# Side-chain requirements for a minibinder against fatty acid binding protein 5

The binding site on fatty acid binding protein 5 from Sauria posed a problem of mixed chemistry. Methionine-rich helices and aromatic side chains lay beside charged loops and polar strands, so a binder had to cover greasy surface without stranding polar groups. A 66-residue minibinder was mutated against this site, with each variant made from and compared with the running best. All structures and binding effects were computed estimates that would need to be confirmed by experiment.

Target sequence: MAIDALLGKWCLVSSEGFEEYMKELGVGMAMRKMGSMAKPDVYIIKDGDTITIKTESTFKTSQFSFKLGEKFEENTLDGRKTQTLVSLKDDGSLIQEQEWDGKKTTITRKLVDGQLVVVSSVPLSDLQVLLVGSLKCNS

Starting binder sequence: MSRREVKRALRRFSPKQRLALTAMSLRYGADILVEPGVDSDETVERLSDDNLEFLAMLVSVMVAEQ

In silico complex, binder last:
Amino acid sequence: MAIDALLGKWCLVSSEGFEEYMKELGVGMAMRKMGSMAKPDVYIIKDGDTITIKTESTFKTSQFSFKLGEKFEENTLDGRKTQTLVSLKDDGSLIQEQEWDGKKTTITRKLVDGQLVVVSSVPLSDLQVLLVGSLKCNS
Amino acid sequence: MSRREVKRALRRFSPKQRLALTAMSLRYGADILVEPGVDSDETVERLSDDNLEFLAMLVSVMVAEQ
């Protein structure tokens, strides 16, 4: 029910938050231009109890599948093997918790004013990084 | 850039530069963690050749901007 609102294809409509973050970190125009070129599409697909999240960007495609509330071993693109749990909060946010080597990354996906907002907490840091501000799109 | 060259570059980058690289990789959906507090040498060792090439591209741009 709450997960249904997240299903679909989500296309990038704004890079403002990401660009401001990168400027705060002191990166130059070339790096910021590369960030704007990423243009990630996010697909959230449900088949029975299995949910698949696929991210398609200019240079990379990744995906993973899970069942809500069931821990699984996730193989990340950077070669980590994480114990991952994806759960749905009462406010409709989808929370992905990855644990590895005593560290933890949390990725939150939620709707804000009709946009899919994806925020990642970076390990060993309190900084959160806004990844995607997207609207449902027809392709 | 080789795996060795990428490791060397990452060790010389500031904490803010490493955060920026991590944020960029997350933006692309690559999930390559090289922020401060992570052993970047270990991350680079785990990368496939394709993902090393991707990270090396980002590193090259950052070096050129210095």

## 1. M24F and L33P

Binder Met24, in helix 2, lay against target Met31, Met34 and Gly35. Binder Leu33, in a loop, touched target Arg80, Trp100 and Pro123, and its backbone hydrogen-bonded to Asp78. With M24F and L33P, the binder was predicted to bind more weakly. No reliable pose emerged. A rigid ring may have crowded the methionines, or proline, lacking an amide hydrogen, may have disrupted the backbone bond.

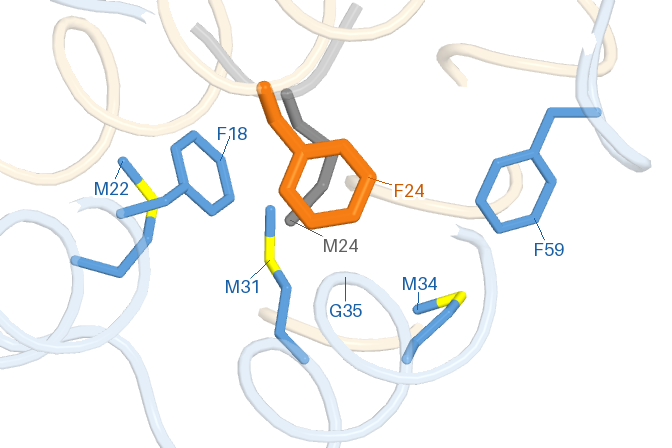
M24F near target Met31, Met34 and Gly35, with the old side chain gray, the new one orange and target residues blue. Only one of the repeated predictions is pictured each time, with dashes for its possible hydrogen bonds; the text follows the consensus of the predictions, so the two can differ.

## 2. L26R

L26R replaced a helix 2 leucine that touched target Leu131. The prediction was essentially unchanged, and the mutation was not kept. Arg26 hydrogen-bonded to target Ser120, but backbone bonds to target Leu131 and Ser62 disappeared elsewhere, possibly cancelling the gain.

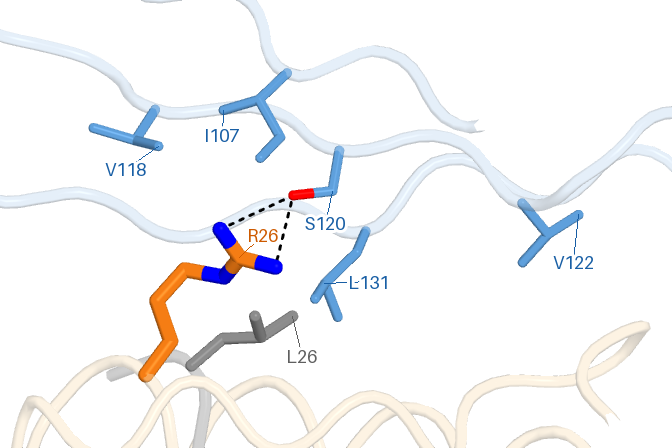
L26R near target Ser120 and Leu131.

## 3. I32K and F54Y

I32K changed a loop residue resting on target Asp78, and F54Y a helix 4 residue against target Phe59 and Lys60. The pair came out behind in the prediction. Lys32 hydrogen-bonded to target Thr105 and Ser120, while Tyr54 retained only Phe59. The new bonds may not have repaid the cost of taking a charge out of water.

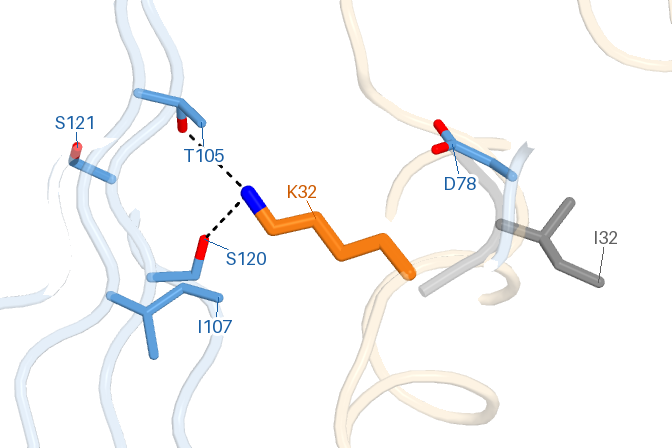
I32K near target Asp78, Thr105, Ile107 and Ser120.

## 4. L19F, A23G, Y28A and L47E

In helix 2, L19F altered a contact with target Leu25 and Leu127, and A23G one with Tyr21 and Val129. Y28A removed a ring that touched target Met34, Ala38, Ser57 and Phe59 and hydrogen-bonded to the Met34 backbone. L47E changed a loop residue on target Asp78. The set was computed to be unfavorable. Phe19 kept only Leu25, Gly23 made little contact, Ala28 lost Met34 and Ala38, and Glu47 placed acid beside acid. Lost packing and repulsion were both plausible causes.

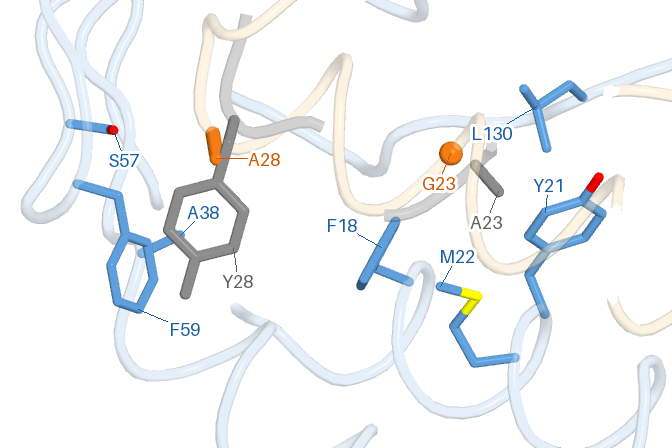
Y28A and A23G near target Phe18, Tyr21, Ala38, Ser57 and Phe59.

## 5. R27L

Binder Arg27, in helix 2, touched target Leu12 and Phe18 and hydrogen-bonded to Ser15 and the Leu131 backbone. The R27L variant was predicted to bind more tightly and became the running best. Leu27 gave up those bonds and settled among target Phe18, Gly35, Ala38, Pro40 and Val132. This nonpolar pocket probably suited a compact hydrocarbon better than a charge, even a hydrogen-bonded one.

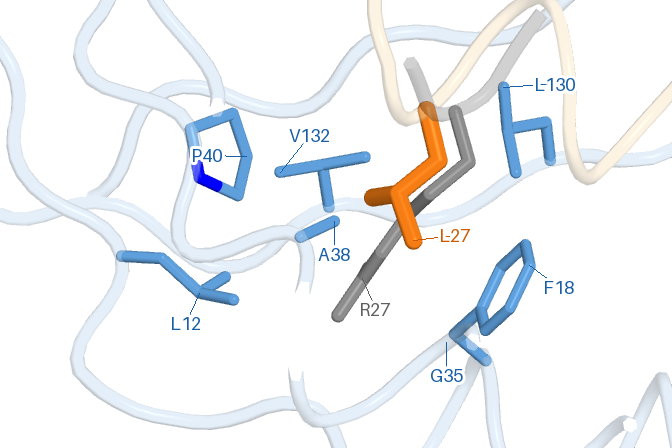
R27L near target Phe18, Gly35, Ala38, Pro40 and Val132.

## 6. A30N and R46M

A30N changed a loop alanine touching target Lys60. R46M removed a helix 3 arginine that lay against target Gly79 and the like-charged Arg80. By the model, this variant was less likely to bind. Asn30 only grazed the target, and Met46 kept Gly79 alone. Any relief from repulsion was apparently outweighed, perhaps by the lost contacts.

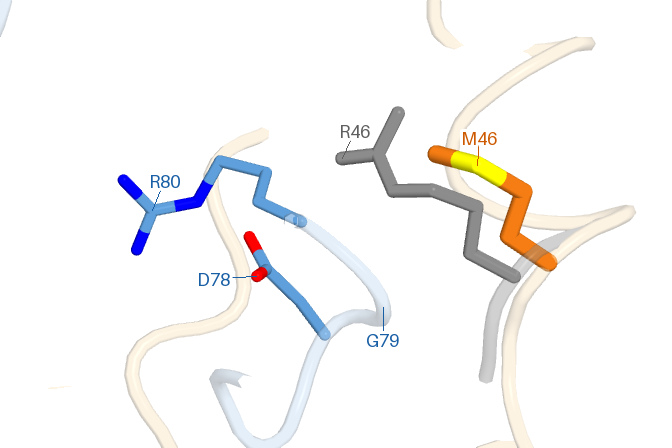
R46M near target Asp78, Gly79 and Arg80.

## 7. L27F and G29Q

L27F enlarged the binder leucine in the target's Phe18 pocket, and G29Q changed a loop glycine whose backbone bonded to target Ser62. Predicted binding weakened. Phe27 reached target Ser15 but lost Pro40 and Val132, while Gln29 touched Thr55 without the Ser62 bond. The ring may have fitted poorly, or the loop may have needed glycine's flexibility.

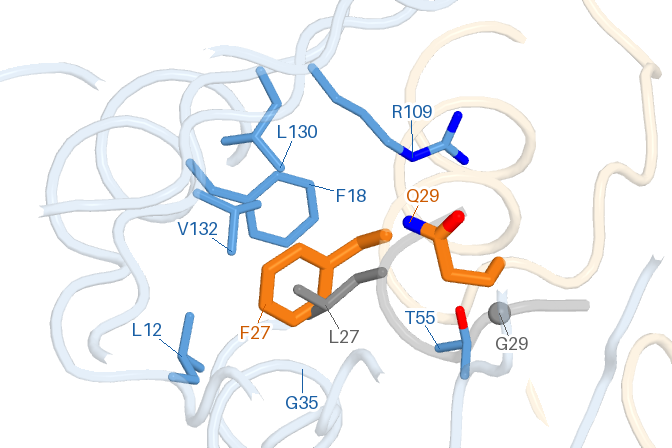
L27F and G29Q near target Phe18, Gly35, Thr55 and Val132.

## 8. M62V

M62V shortened a helix 4 side chain lying against target Met31. The mutation was computed to be unfavorable. Val62 still touched Met31, so the contacts did not explain the result, although valine's low helix propensity may have contributed.

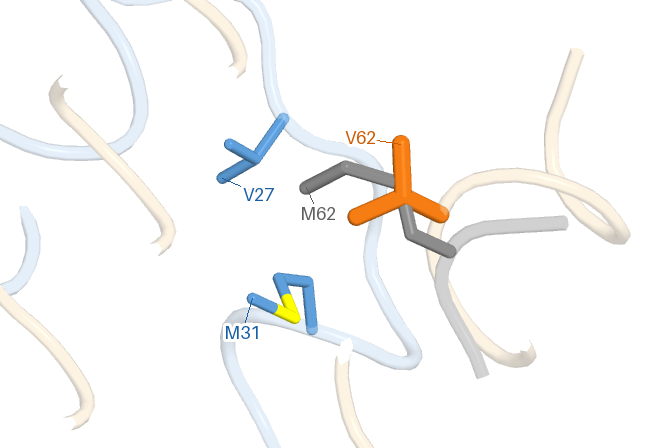
M62V near target Val27 and Met31.

## 9. A23R, Y28Q, D31A and E65K

A23R changed an alanine now against target Phe18, Y28Q the ring between target Met34 and Phe59, and D31A a loop residue touching target Leu77. E65K reversed a helix 4 charge that hydrogen-bonded to the backbone of target Gly28, Met29 and Ala30. The variant fell far behind in the prediction. Arg23 bonded to the target Val129 backbone, but Gln28 lost Met34 and Ala38, and Ala31 and Lys65 made little contact. Lysine cannot accept hydrogen bonds from backbone amides, which probably added to the loss.

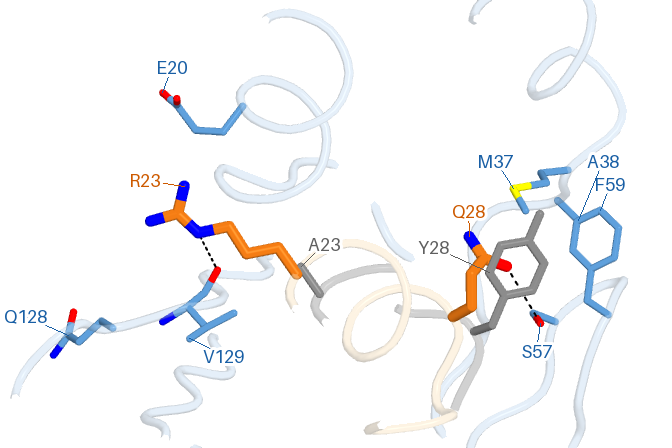
Y28Q and A23R near target Ala38, Ser57, Phe59 and Val129.

## 10. L27R and Y28F

L27R restored arginine in place of the leucine in the target's Phe18 pocket, while Y28F removed the hydroxyl bonded to the target Met34 backbone. Weaker binding was predicted. Arg27 regained its original contacts, and Phe28 preserved the ring's packing without that bond. Since leucine had already outperformed arginine, the reversion could have sufficed, leaving the hydroxyl's value unresolved.

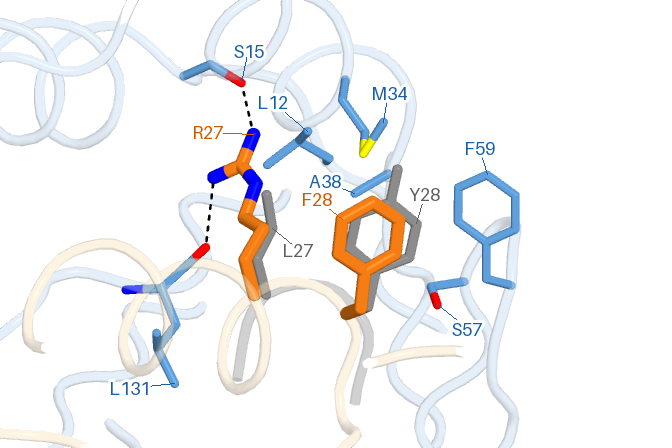
Y28F and L27R near target Ser15, Met34, Phe59 and Leu131.

## 11. L26F, L27N, Y28D and M62L

L26F changed a residue now only brushing target Ser120 and Leu130, and M62L one against target Met31. L27N and Y28D replaced the side chains flanking target Ala38. The combination was less likely to bind, by the model. Phe26 touched Ser120 and Leu62 kept Met31. Asn27 and Asp28 bonded to the target Gly35 backbone and Ser57, respectively, but both lost Ala38 and other nonpolar neighbors. Polar bonds again seemed a poor substitute for packing here.

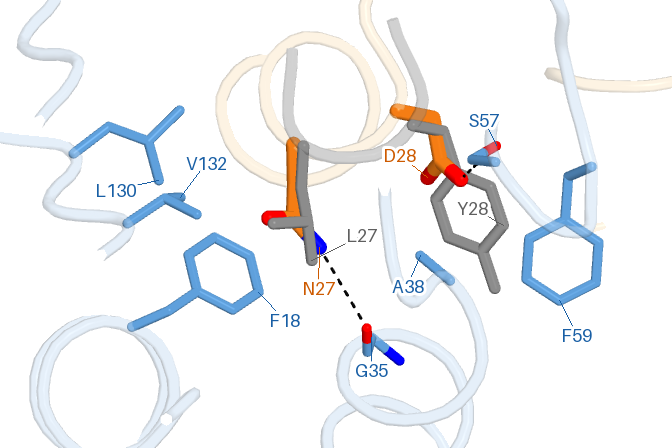
Y28D and L27N near target Phe18, Gly35, Ala38, Ser57 and Phe59.

## 12. L19F

L19F, now tested alone, enlarged a helix 2 residue touching target Leu25. Predicted binding stayed about level, and leucine was retained. Phe19 also reached target Leu127 and Val129, suggesting that this position tolerated extra bulk without profiting from it.

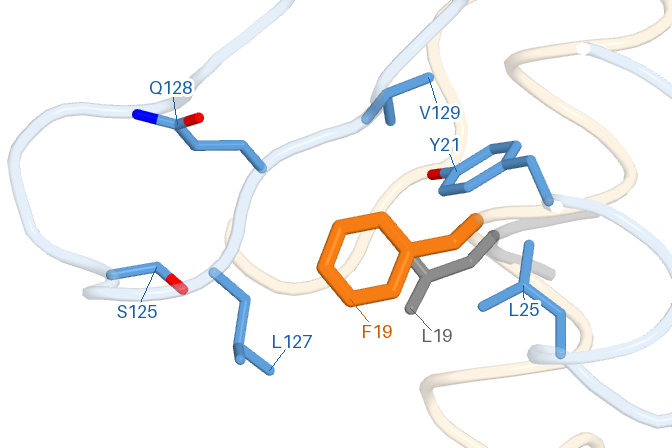
L19F near target Leu25, Leu127 and Val129.

## 13. A23L, M24F, D31P and L33P

A23L and M24F enlarged helix residues against target Phe18, the latter also touching Met31, Met34 and Gly35. D31P and L33P changed loop residues contacting target Leu77, Asp78 and Arg80. The set was computed to be strongly unfavorable. As in variant 1, which shared M24F and L33P, the model could not place the binder reliably. Crowding and loop distortion were both possible.

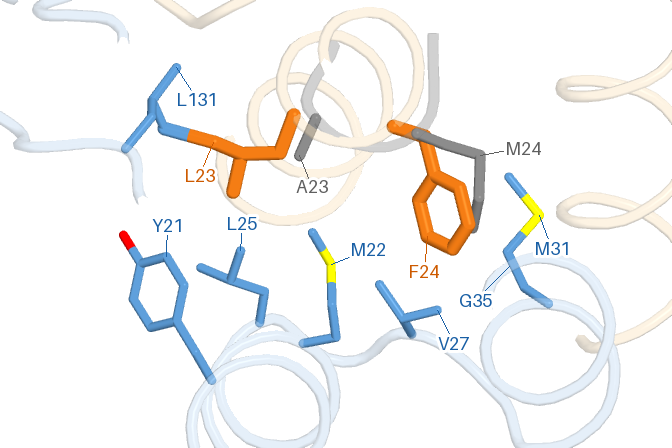
M24F and A23L near target Tyr21, Met22, Met31 and Gly35.

## 14. L21I and E65D

L21I changed a helix 2 residue that only skimmed target Met31. E65D shortened the acid bonded to the backbone of target Gly28, Met29 and Ala30. The pair came out ahead in the prediction, and both were carried forward. Ile21 made no persistent contact, while Asp65 bonded to the backbone of target Gly28, Ala30 and Met31 and also lay against Met31. The shorter acid may have capped the start of this target helix better, though its effect was not isolated.

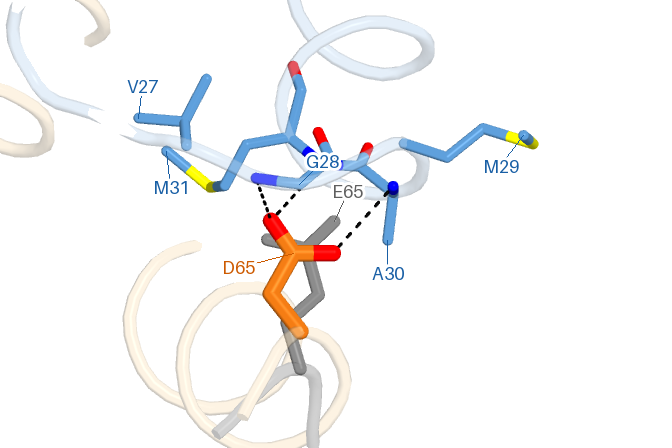
E65D near target Gly28, Met29, Ala30 and Met31.

## 15. L26R, D31E, N51Q and L58A

L26R and D31E lengthened residues with only marginal contacts, near target Ser120 and Arg80, respectively. In helix 4, N51Q changed a residue bonded to target Lys60 and the Leu77 backbone, and L58A trimmed one against target Met34. This variant was predicted to bind more tightly and became the running best.

Glu31 formed a salt bridge with target Arg80, hydrogen-bonded to Gln98 and touched Thr76 and Leu77, despite approaching the like-charged Glu74. Arg26 bonded to target Ser120 and touched Leu131. Gln51 kept the Leu77 bond but lost Lys60, and Ala58 still met Met34. Glutamate's longer reach was a plausible contributor, particularly as L26R alone had been neutral in the starting design, but no single mutation could be credited.

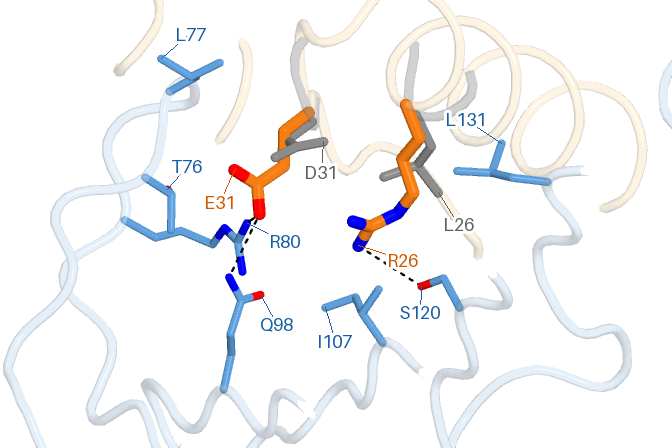
D31E and L26R near target Arg80, Gln98, Ser120 and Leu131.

## 16. L19V, E31N, L33W and F54I

L19V shortened a contact with target Leu25 and Leu127, and E31N removed the charge paired with target Arg80. L33W changed a residue against target Arg80 and Trp100, and F54I one against target Met34 and Phe59. Much weaker binding was predicted. Val19 kept its partners, but Asn31 lost the salt bridge and the Gln98 bond. Trp33 exchanged Arg80 for target Lys103, and Ile54 exchanged Met34 for target Lys60. Disengagement from Arg80 probably contributed.

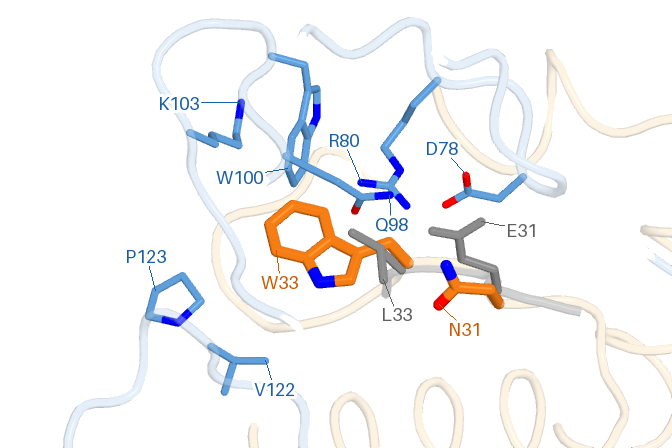
L33W and E31N near target Arg80, Gln98, Trp100 and Lys103.

## What the target wanted from a binder

Variant 15 was the best design overall, carrying L21I, L26R, R27L, D31E, N51Q, L58A and E65D. It came out far ahead of the start in the prediction, with a confidently modelled interface.

Final binder sequence: MSRREVKRALRRFSPKQRLAITAMSRLYGAEILVEPGVDSDETVERLSDDQLEFLAMAVSVMVADQ

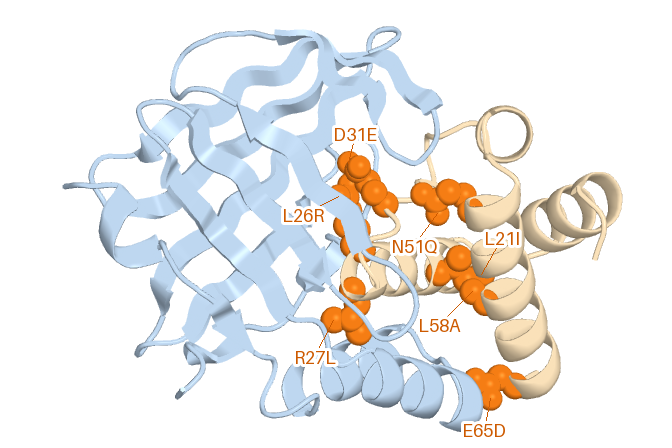
The final complex, with the target pale blue, the binder pale orange and side chains that differ from the start shown as orange spheres.

The predictions favored a nonpolar center on binder helix 2. The clearest evidence was for leucine over arginine at position 27, among target Phe18, Ala38 and Pro40. Small Ala23, flexible Met24 and aromatic Tyr28 continued this surface, and binder Phe54 and Met62 covered target Met34, Phe59 and Met31. Methionine was preferred to valine at 62, while position 19 accepted leucine or phenylalanine.

Around that center, the favored design placed acids at well-matched partners: binder Glu31 at target Arg80 and Gln98, and binder Asp65 at the backbone of target Gly28, Ala30 and Met31. Binder Arg26 reached target Ser120, and Gly29 and Leu33 maintained the loop's backbone bonds.

The predictions disfavored variants with polar residues at binder position 27, loss of the ring at 28, added bulk at 23 or 24, proline in the loop, an acid at 47 beside target Asp78, or lysine at 32 or 65. Most of these changes were tested in combination, so their individual costs remained inferences.